# A nanobody against a plant CHCH domain, one side chain at a time

The starting design is a 119-residue nanobody that sits against a helical face of a CHCH domain-containing protein from flowering plants. All the structures and binding effects described here come from computation, and none has been measured.

Target sequence: MDSTMDVSGEPIPTSSVLMAAAKHIGTRCRGENIAFLKCKKDDPNPEKCLDKGRQVTECVLHLLRDLHQNCSKEMDAYAGCMYYHTNEFELCRKEQQAFEKACPF

Starting nanobody: EVQLQESGGGLVQAGGSLRLSCAASGRTARLLKMGWFRQAPGKEREFVAEISWSGKYTYYADSVKGRFTISRDNAKNTVYLQMNSLKPEDTAVYYCAAAGLVVLRYQYWGQGTQVTVSS

Modelled complex:
């Protein structure tokens, strides 16, 4: 079973965990994502946007910790289903619905 | 390479306060977060507190919430742990740690500073 947290309590941002939380990330980290994309569009030097990219990472990890605190059972079930089915959303709709009910956007 | 140096440990009476400092040097531009861990004799190292590089997000172990505060200076190369209402069970070696953006786990560690809280 894919875990959303490591043994020290830190979020594990695996592919299945990030896909499971994709809607929450798009909603709650929208500003950080937009600022990063804007920076990349305006400046071809990738080092210039290091701070904006870091802010996205900080937002995502904070969100994953918050989701785990509020709905860990439902989050683990959905991320585990996505891991087992290689991110096939249609095969995990029951788990998705339970997760989104427990932790709304 | 990132180097971390703790300071501020010592002996203090129960109920007292100490402020630990951790200075980061080297290639700090790609750090994601810094934190404090502690290890009492005969026990495993445990998480105490964490602050994101921006300073926007902080986290605390339940055993220290309300008593300890983690903070960063404006230069963001030093983090502090303000420890108030100290108890004998807070006695431990305190380690500063940092995580980078790529690994996302604590990979850099200081040498530790001893905190002893007497009854």
């Amino acid at each position: 079973m894919d875990s959303t947290m490591d043994v020290s309590g830190e979020p594990i941002p695996t592919s299945s965990v990030l896909m499971a939380a994709a809607k929450h990330i798009g909603t709650r980290c929208r500003g950080e994502n937009i600022a990063f994309l804007k920076c990349k569009k305006d400046d071809p030097n990738p080092e210039k946007c290091l701070d904006k990219g870091r802010q996205v990472t900080e937002c995502v990890l904070h969100l994953l910790r918050d989701l785990h605190q509020n709905c860990s059972k439902e989050m683990d079930a959905y991320a585990g289903c996505m891991y087992y089915h290689t991110n096939e959303f249609e095969l995990c709709r029951k788990e998705q619905q339970a997760f989104e009910k427990a932790c709304p956007f | 390479e990132v180097q971390l140096q703790e300071s501020g440990g010592g002996l203090v009476q129960a109920g007292g306060s100490l402020r630990l400092s951790c200075a980061a040097s080297g290639r700090t531009a790609r750090l994601l977060k810094m934190g404090w861990f502690r290890q009492a004799p005969g026990k495993e190292r445990e998480f105490v507190a964490e602050i994101s590089w921006s300073g926007k997000y902080t986290y605390y172990a339940d055993s220290v919430k309300g008593r300890f505060t983690i903070s960063r200076d404006n230069a963001k190369n030093t983090v502090y742990l303000q420890m108030n209402s100290l108890k004998p069970e807070d006695t431990a070696v305190y380690y500063c740690a940092a995580a980078g953006l790529v690994v996302l786990r604590y990979q850099y560690w200081g040498q530790g500073t001893q905190v002893t809280v007497s009854s």

Residues are numbered sequentially along each chain, without an antibody numbering scheme. In CDR1, the backbones of A29 and L31 hydrogen-bond to target R54, and L32 rests on target T57. From CDR3, L101 touches both of those target residues.

In CDR2, S52, W53 and S54 gather around target E58, while Y57 and Y59 lie against target H62. Salt bridges join the nanobody's K33, E50 and K56 to the target's E10, R65 and E32, respectively.

Each variant carries one substitution in the nanobody and is compared with the parent sequence, meaning the best design up to that point.

## CDR1 beside target R54 and T57

Does L32F improve, impair or maintain binding? It likely impairs it. Leucine touches only target T57, whereas phenylalanine spreads across target R54, T57, E58 and L61. Meanwhile, the nanobody's L101 leaves target T57 and meets target L50. The ring may be crowding its neighbor, so that the extra contact comes with a poorer fit.

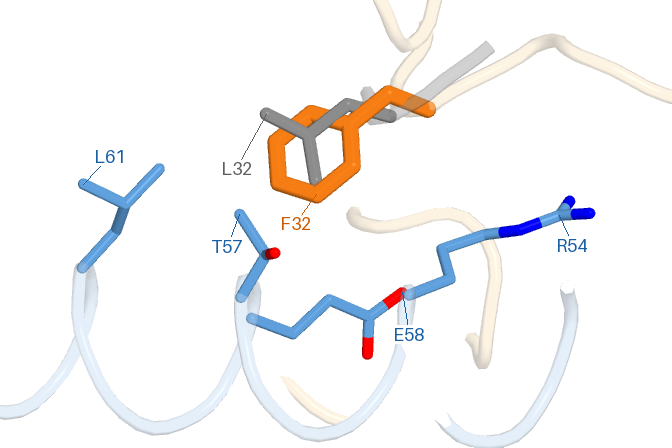
L32F beside target R54, T57, E58 and L61, with the old side chain in gray, the new one in orange and target residues in blue. Throughout, dashed lines are the polar contacts of just the one model drawn; a bond that most other predictions lack is treated as absent in the text.

Would the L31T variant bind better or worse than the parent sequence? Worse, by prediction. The backbone hydrogen bond to target R54 survives, but L101 loses touch with target T57. Since position 31 binds through its backbone, the leucine side chain may matter mainly for shaping the loop.

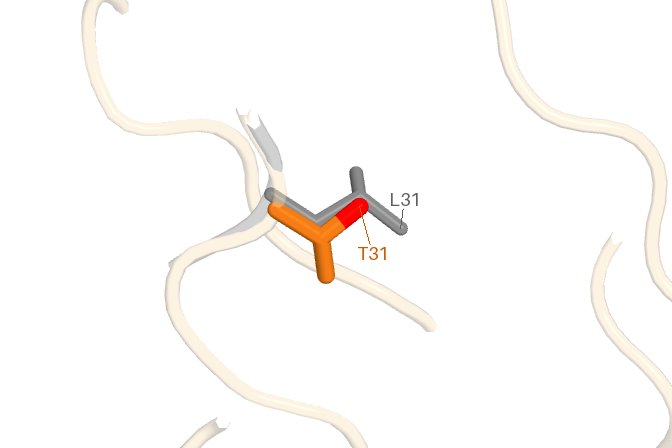
L31T, with no target residue near enough to be drawn.

Is the effect of L31Q on affinity positive, negative or null? The predicted effect is strongly negative. Where leucine's backbone bonds to target R54, the glutamine variant yields no reliable bound structure to inspect. Both polar replacements do worse, which suggests that CDR1 relies on a hydrophobic residue here.

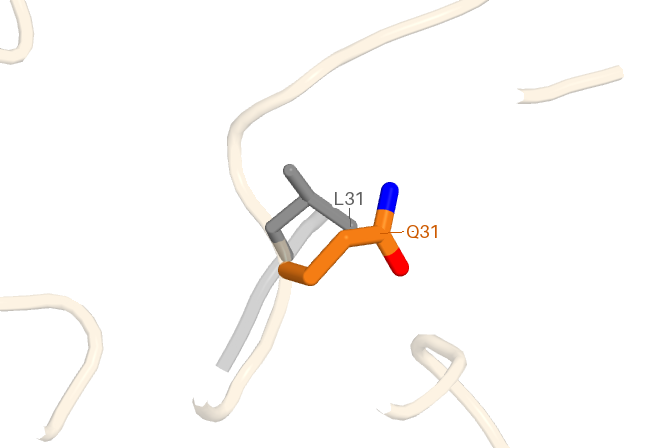
L31Q, with no target residue within drawing distance.

Does the A29F variant hold the target more tightly or more loosely? Much more loosely, according to the model. Phenylalanine keeps alanine's backbone bond to target R54 and adds contact with target L50, while L101 again loses target T57. A bulky ring may disturb the seating of the loop, though these contacts hardly account for so large a drop.

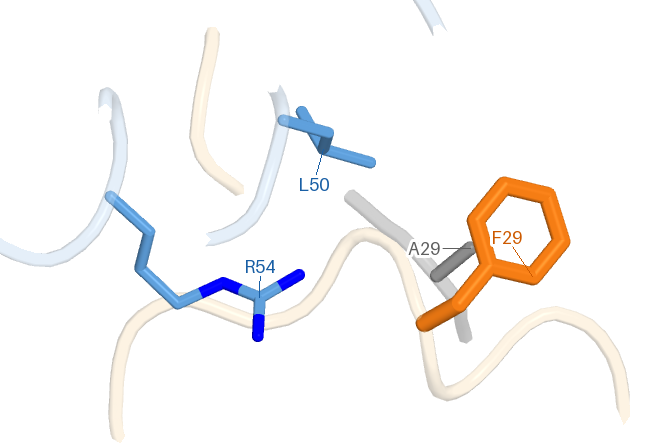
A29F with target L50 and R54.

## CDR2 and CDR3 along the helical face

Should we expect Y57W to strengthen binding, weaken it or leave it alone? It is expected to weaken it. Tyrosine lies across target E58, C59 and H62, and tryptophan keeps only E58 and H62. The larger double ring probably sits less comfortably on this stretch of helix.

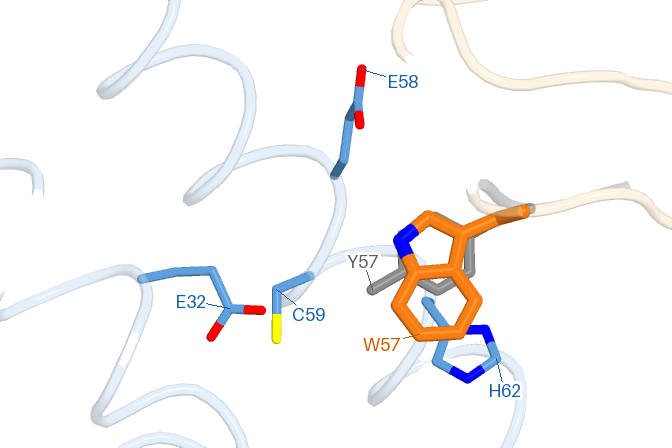
Y57W with target E32, E58, C59 and H62.

Would L101F make a better or a worse binder than the parent sequence? The prediction is a worse one. Phenylalanine stays against target R54 but trades target T57 for L50, and the nanobody's L104 picks up target P13. The new contacts apparently fail to replace leucine's fit between target R54 and T57.

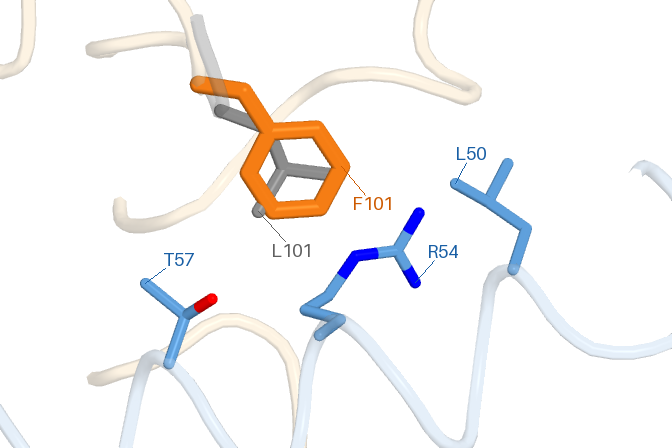
L101F with target L50, R54 and T57.

What does S54E do to affinity? The computed effect is large and negative. Serine makes both a backbone bond and a second hydrogen bond to target E58. Glutamate keeps only the backbone bond, although it gains a salt bridge to target R54 and rests against target R54, Q55 and E58.

It also brings a negative charge near target D51 and E58, and L101 slips off target T57. Repulsion and the lost hydrogen bond plausibly outweigh the new salt bridge.

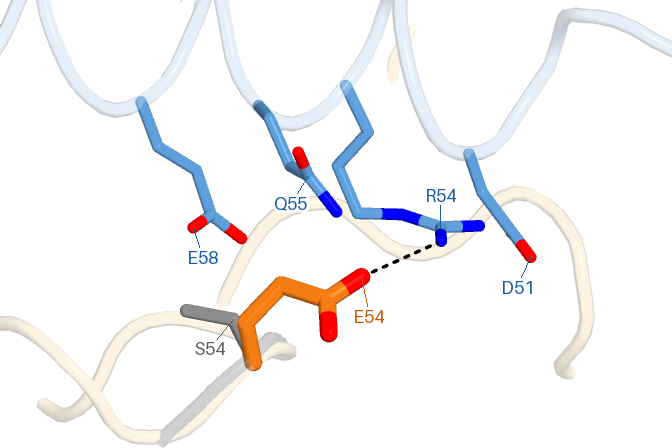
S54E with target D51, R54, Q55 and E58.

Does Y57R give a tighter or a looser grip on the target? A far looser one is predicted. Tyrosine covers target E58, C59 and H62, but with arginine the model cannot settle on a trustworthy complex. A positive charge might seem well suited to the nearby glutamate, yet a flexible chain is probably a poor substitute for a flat ring.

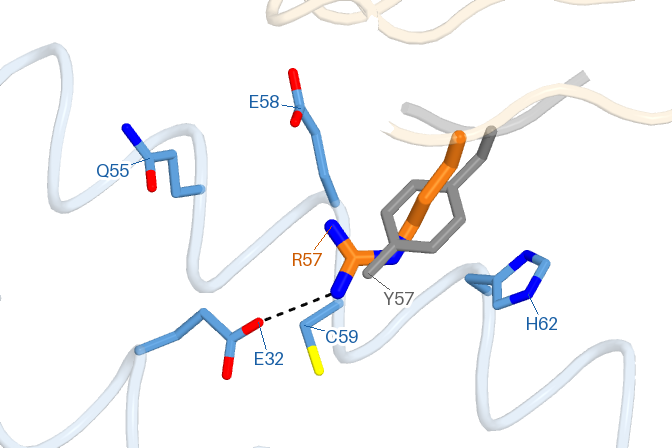
Y57R with target E32, Q55, E58, C59 and H62.

Does Y59V help binding, hurt it or make no difference? It likely hurts. Tyrosine hydrogen-bonds to target H62 and leans on both H62 and R65 of the target. Valine keeps only the R65 contact. It is short and has no hydroxyl, so the loss probably reflects both reach and hydrogen bonding.

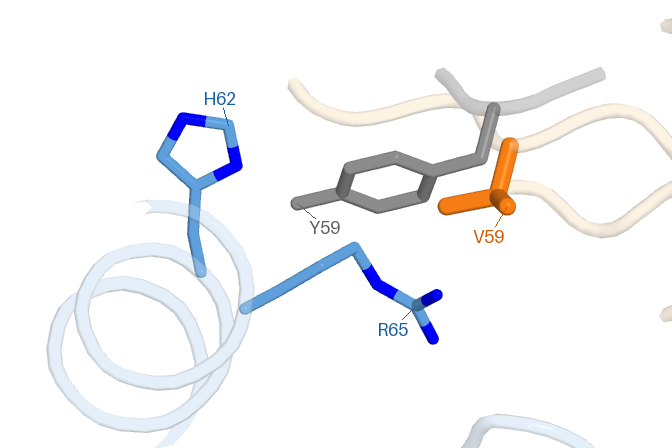
Y59V with target H62 and R65.

## Across the three binding loops

Would the S52K variant bind better or worse than the parent sequence? Better, the model says, and it becomes the new parent sequence. Serine touches only target E58. Lysine runs along target E58 and L61 and forms a salt bridge with target E10, despite coming near the positive charge of target R65.

Elsewhere, the nanobody's K33 gains a salt bridge to target D6 and is no longer close to target R65. Framework residues F37 and F47 meet target V7 and S8, respectively. The lysine may help draw the target's acidic N-terminal loop against the nanobody.

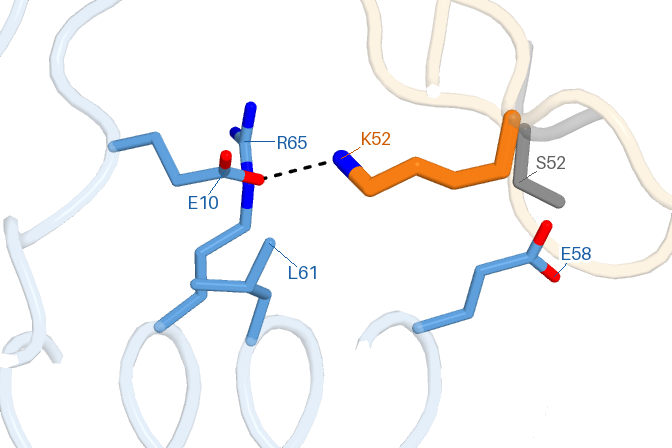
S52K with target E10, E58, L61 and R65.

Is the effect of L32T on affinity positive, negative or null? It is predicted to be sharply negative. Leucine rests on target T57, while the threonine variant has no dependable placement on the target. With both a larger ring and a smaller polar residue doing worse, this position seems to need a medium-sized hydrophobic side chain.

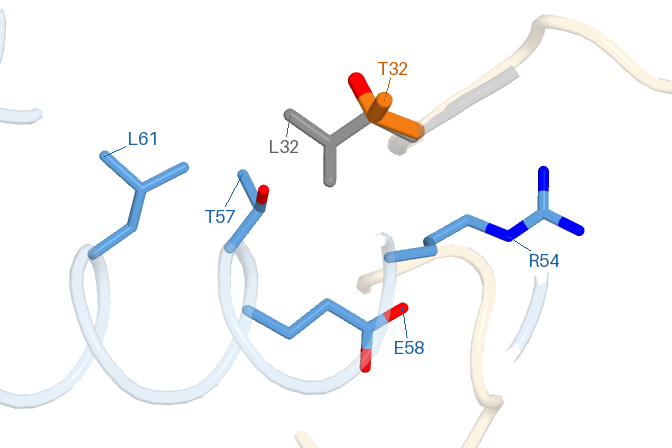
L32T, laid onto the earlier design's pose, with target R54, T57, E58 and L61.

Does the R105Q variant bind more tightly or more loosely? More tightly, by prediction, so Q105 joins K52 in the parent sequence. Arginine only grazes target D6, whereas glutamine settles against target I12. A shorter, neutral side chain may suit this hydrophobic spot on the loop better than a charge without a firm partner.

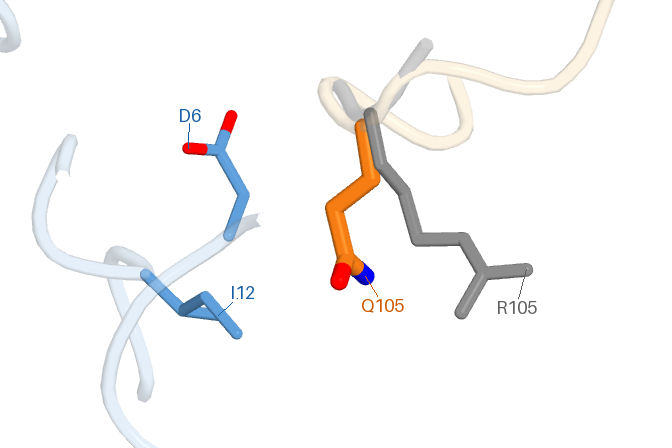
R105Q with target D6 and I12.

Does K52M improve, impair or maintain binding? It likely impairs it. Methionine preserves lysine's contacts with target E58 and L61 and removes the charge near target R65, but it cannot form the salt bridge to target E10. Because the two side chains are similar in length, the comparison points to the charge as an important part of lysine's advantage.

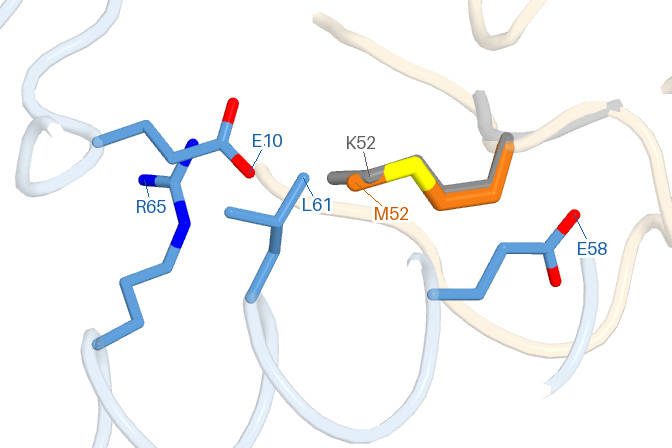
K52M with target E10, E58, L61 and R65.

Would L101T do better or worse than the parent sequence? It is expected to bind worse. Threonine keeps leucine's contact with target R54 but loses target T57. It appears too short to span the pair, and it offers less nonpolar surface.

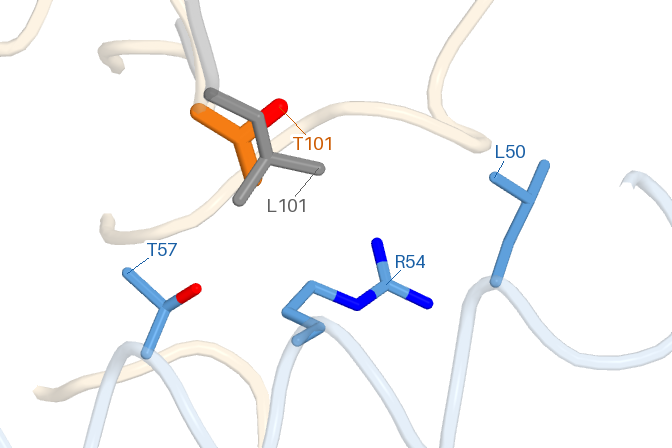
L101T with target L50, R54 and T57.

## Positions 57, 101 and 106

What is the effect of Y57R now that the parent sequence carries K52 and Q105? The predicted effect is negative. In this background tyrosine touches target E58 and H62, and arginine holds on to H62 alone. The nanobody's K52 also loses target L61. The penalty is milder than before, but arginine again seems unable to stand in for the ring.

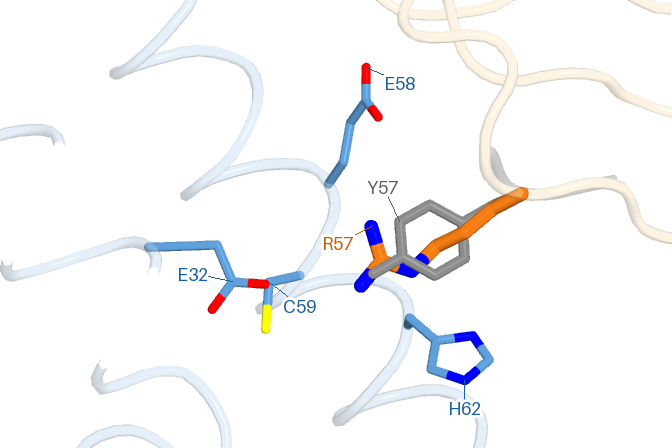
Y57R with target E32, E58, C59 and H62.

Does the Y106F variant hold the target more tightly or more loosely? Neither, as its predicted binding is about the same, and the parent sequence keeps Y106. Both rings rest on target V7, and phenylalanine also touches target S8. The hydroxyl appears to contribute little.

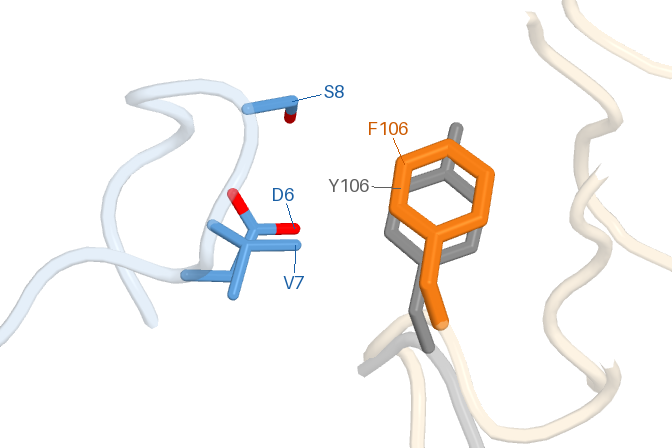
Y106F with target D6, V7 and S8.

Should L101Y strengthen binding, weaken it or leave it alone? The model expects it to weaken binding. Tyrosine gives up both target R54 and T57 and touches target L50 instead, while the nanobody's L32 gains contact with target R54. Like phenylalanine, it seems too bulky for the space that leucine occupies.

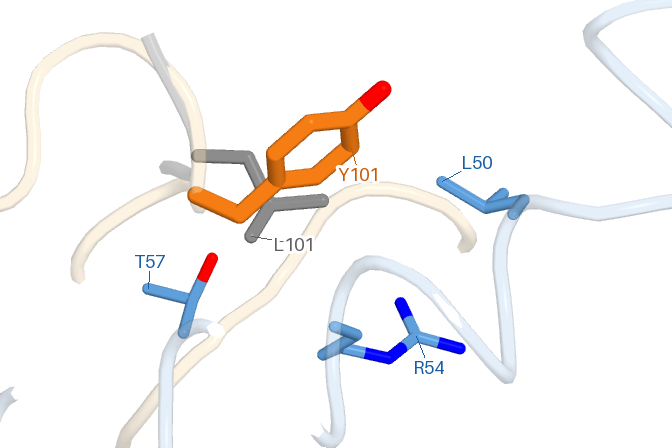
L101Y with target L50, R54 and T57.

Would the L101G variant bind better or worse than the parent sequence? Worse, in the prediction. Without a side chain, the position loses target R54 and T57 and makes no consistent contact at all. Every replacement tried here, larger or smaller, loses target T57, which suggests that leucine's particular shape matters.

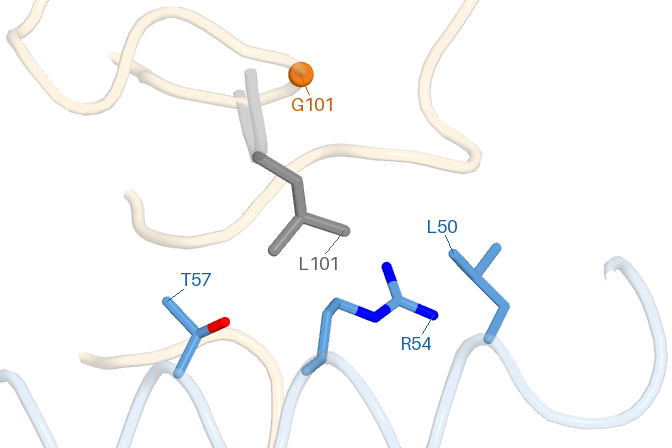
L101G with target L50, R54 and T57.

Is the effect of Y57F on affinity positive, negative or null? The computed effect is roughly null, and the parent sequence keeps Y57. Phenylalanine touches target E58 and H62 just as tyrosine does. Together with the tryptophan and arginine variants, this suggests that a single aromatic ring is the useful feature and the hydroxyl is optional.

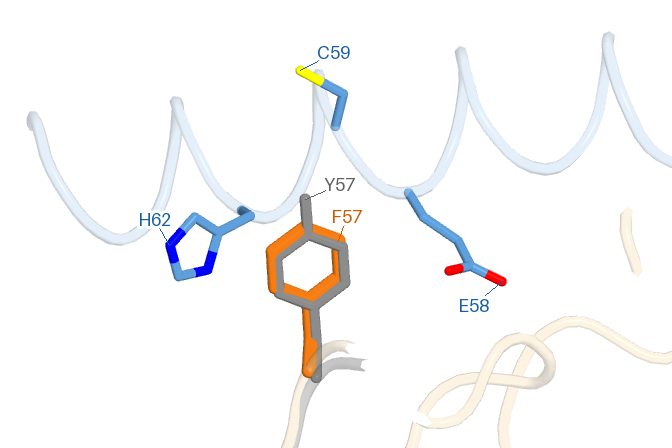
Y57F with target E58, C59 and H62.

## The whole interface

The best design overall is S52K+R105Q. It is predicted to bind better than the starting nanobody, and its interface is modeled with confidence.

Final nanobody: EVQLQESGGGLVQAGGSLRLSCAASGRTARLLKMGWFRQAPGKEREFVAEIKWSGKYTYYADSVKGRFTISRDNAKNTVYLQMNSLKPEDTAVYYCAAAGLVVLQYQYWGQGTQVTVSS

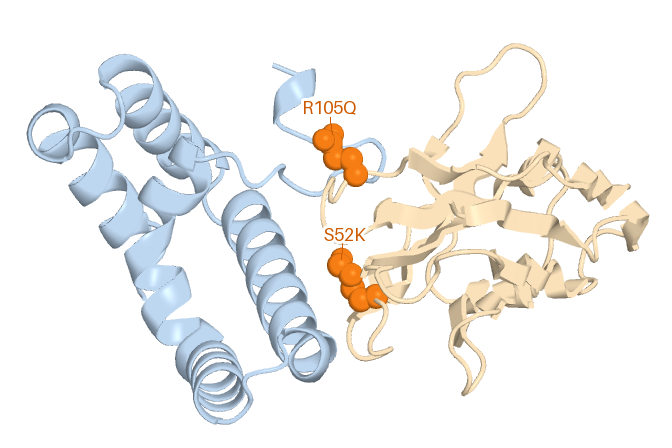
The final complex, with the target in pale blue, the nanobody in pale orange and the side chains changed by S52K+R105Q as orange spheres.

On the target's helical face, the predictions favor a close fit over added bulk. They prefer leucine at nanobody positions 32 and 101 against target T57, with A29 and L31 retained where the backbone bonds to target R54. Further along, they favor a small hydrogen-bonding serine at 54 for target E58, tyrosine or phenylalanine at 57, and tyrosine at 59 to reach target H62.

On the target's N-terminal loop, the predictions favor lysine at nanobody position 52 to pair with target E10, alongside K33. They also favor neutral glutamine at 105 against target I12, and accept either tyrosine or phenylalanine at 106 against target V7.

The substitutions they disfavor are large rings at nanobody positions 29, 32 and 101, polar residues at 31 and 32, and short side chains at 59 and 101. Arginine or tryptophan at 57 and an uncharged residue at 52 also fare worse, as does a negative charge at 54, beside the target's own D51 and E58.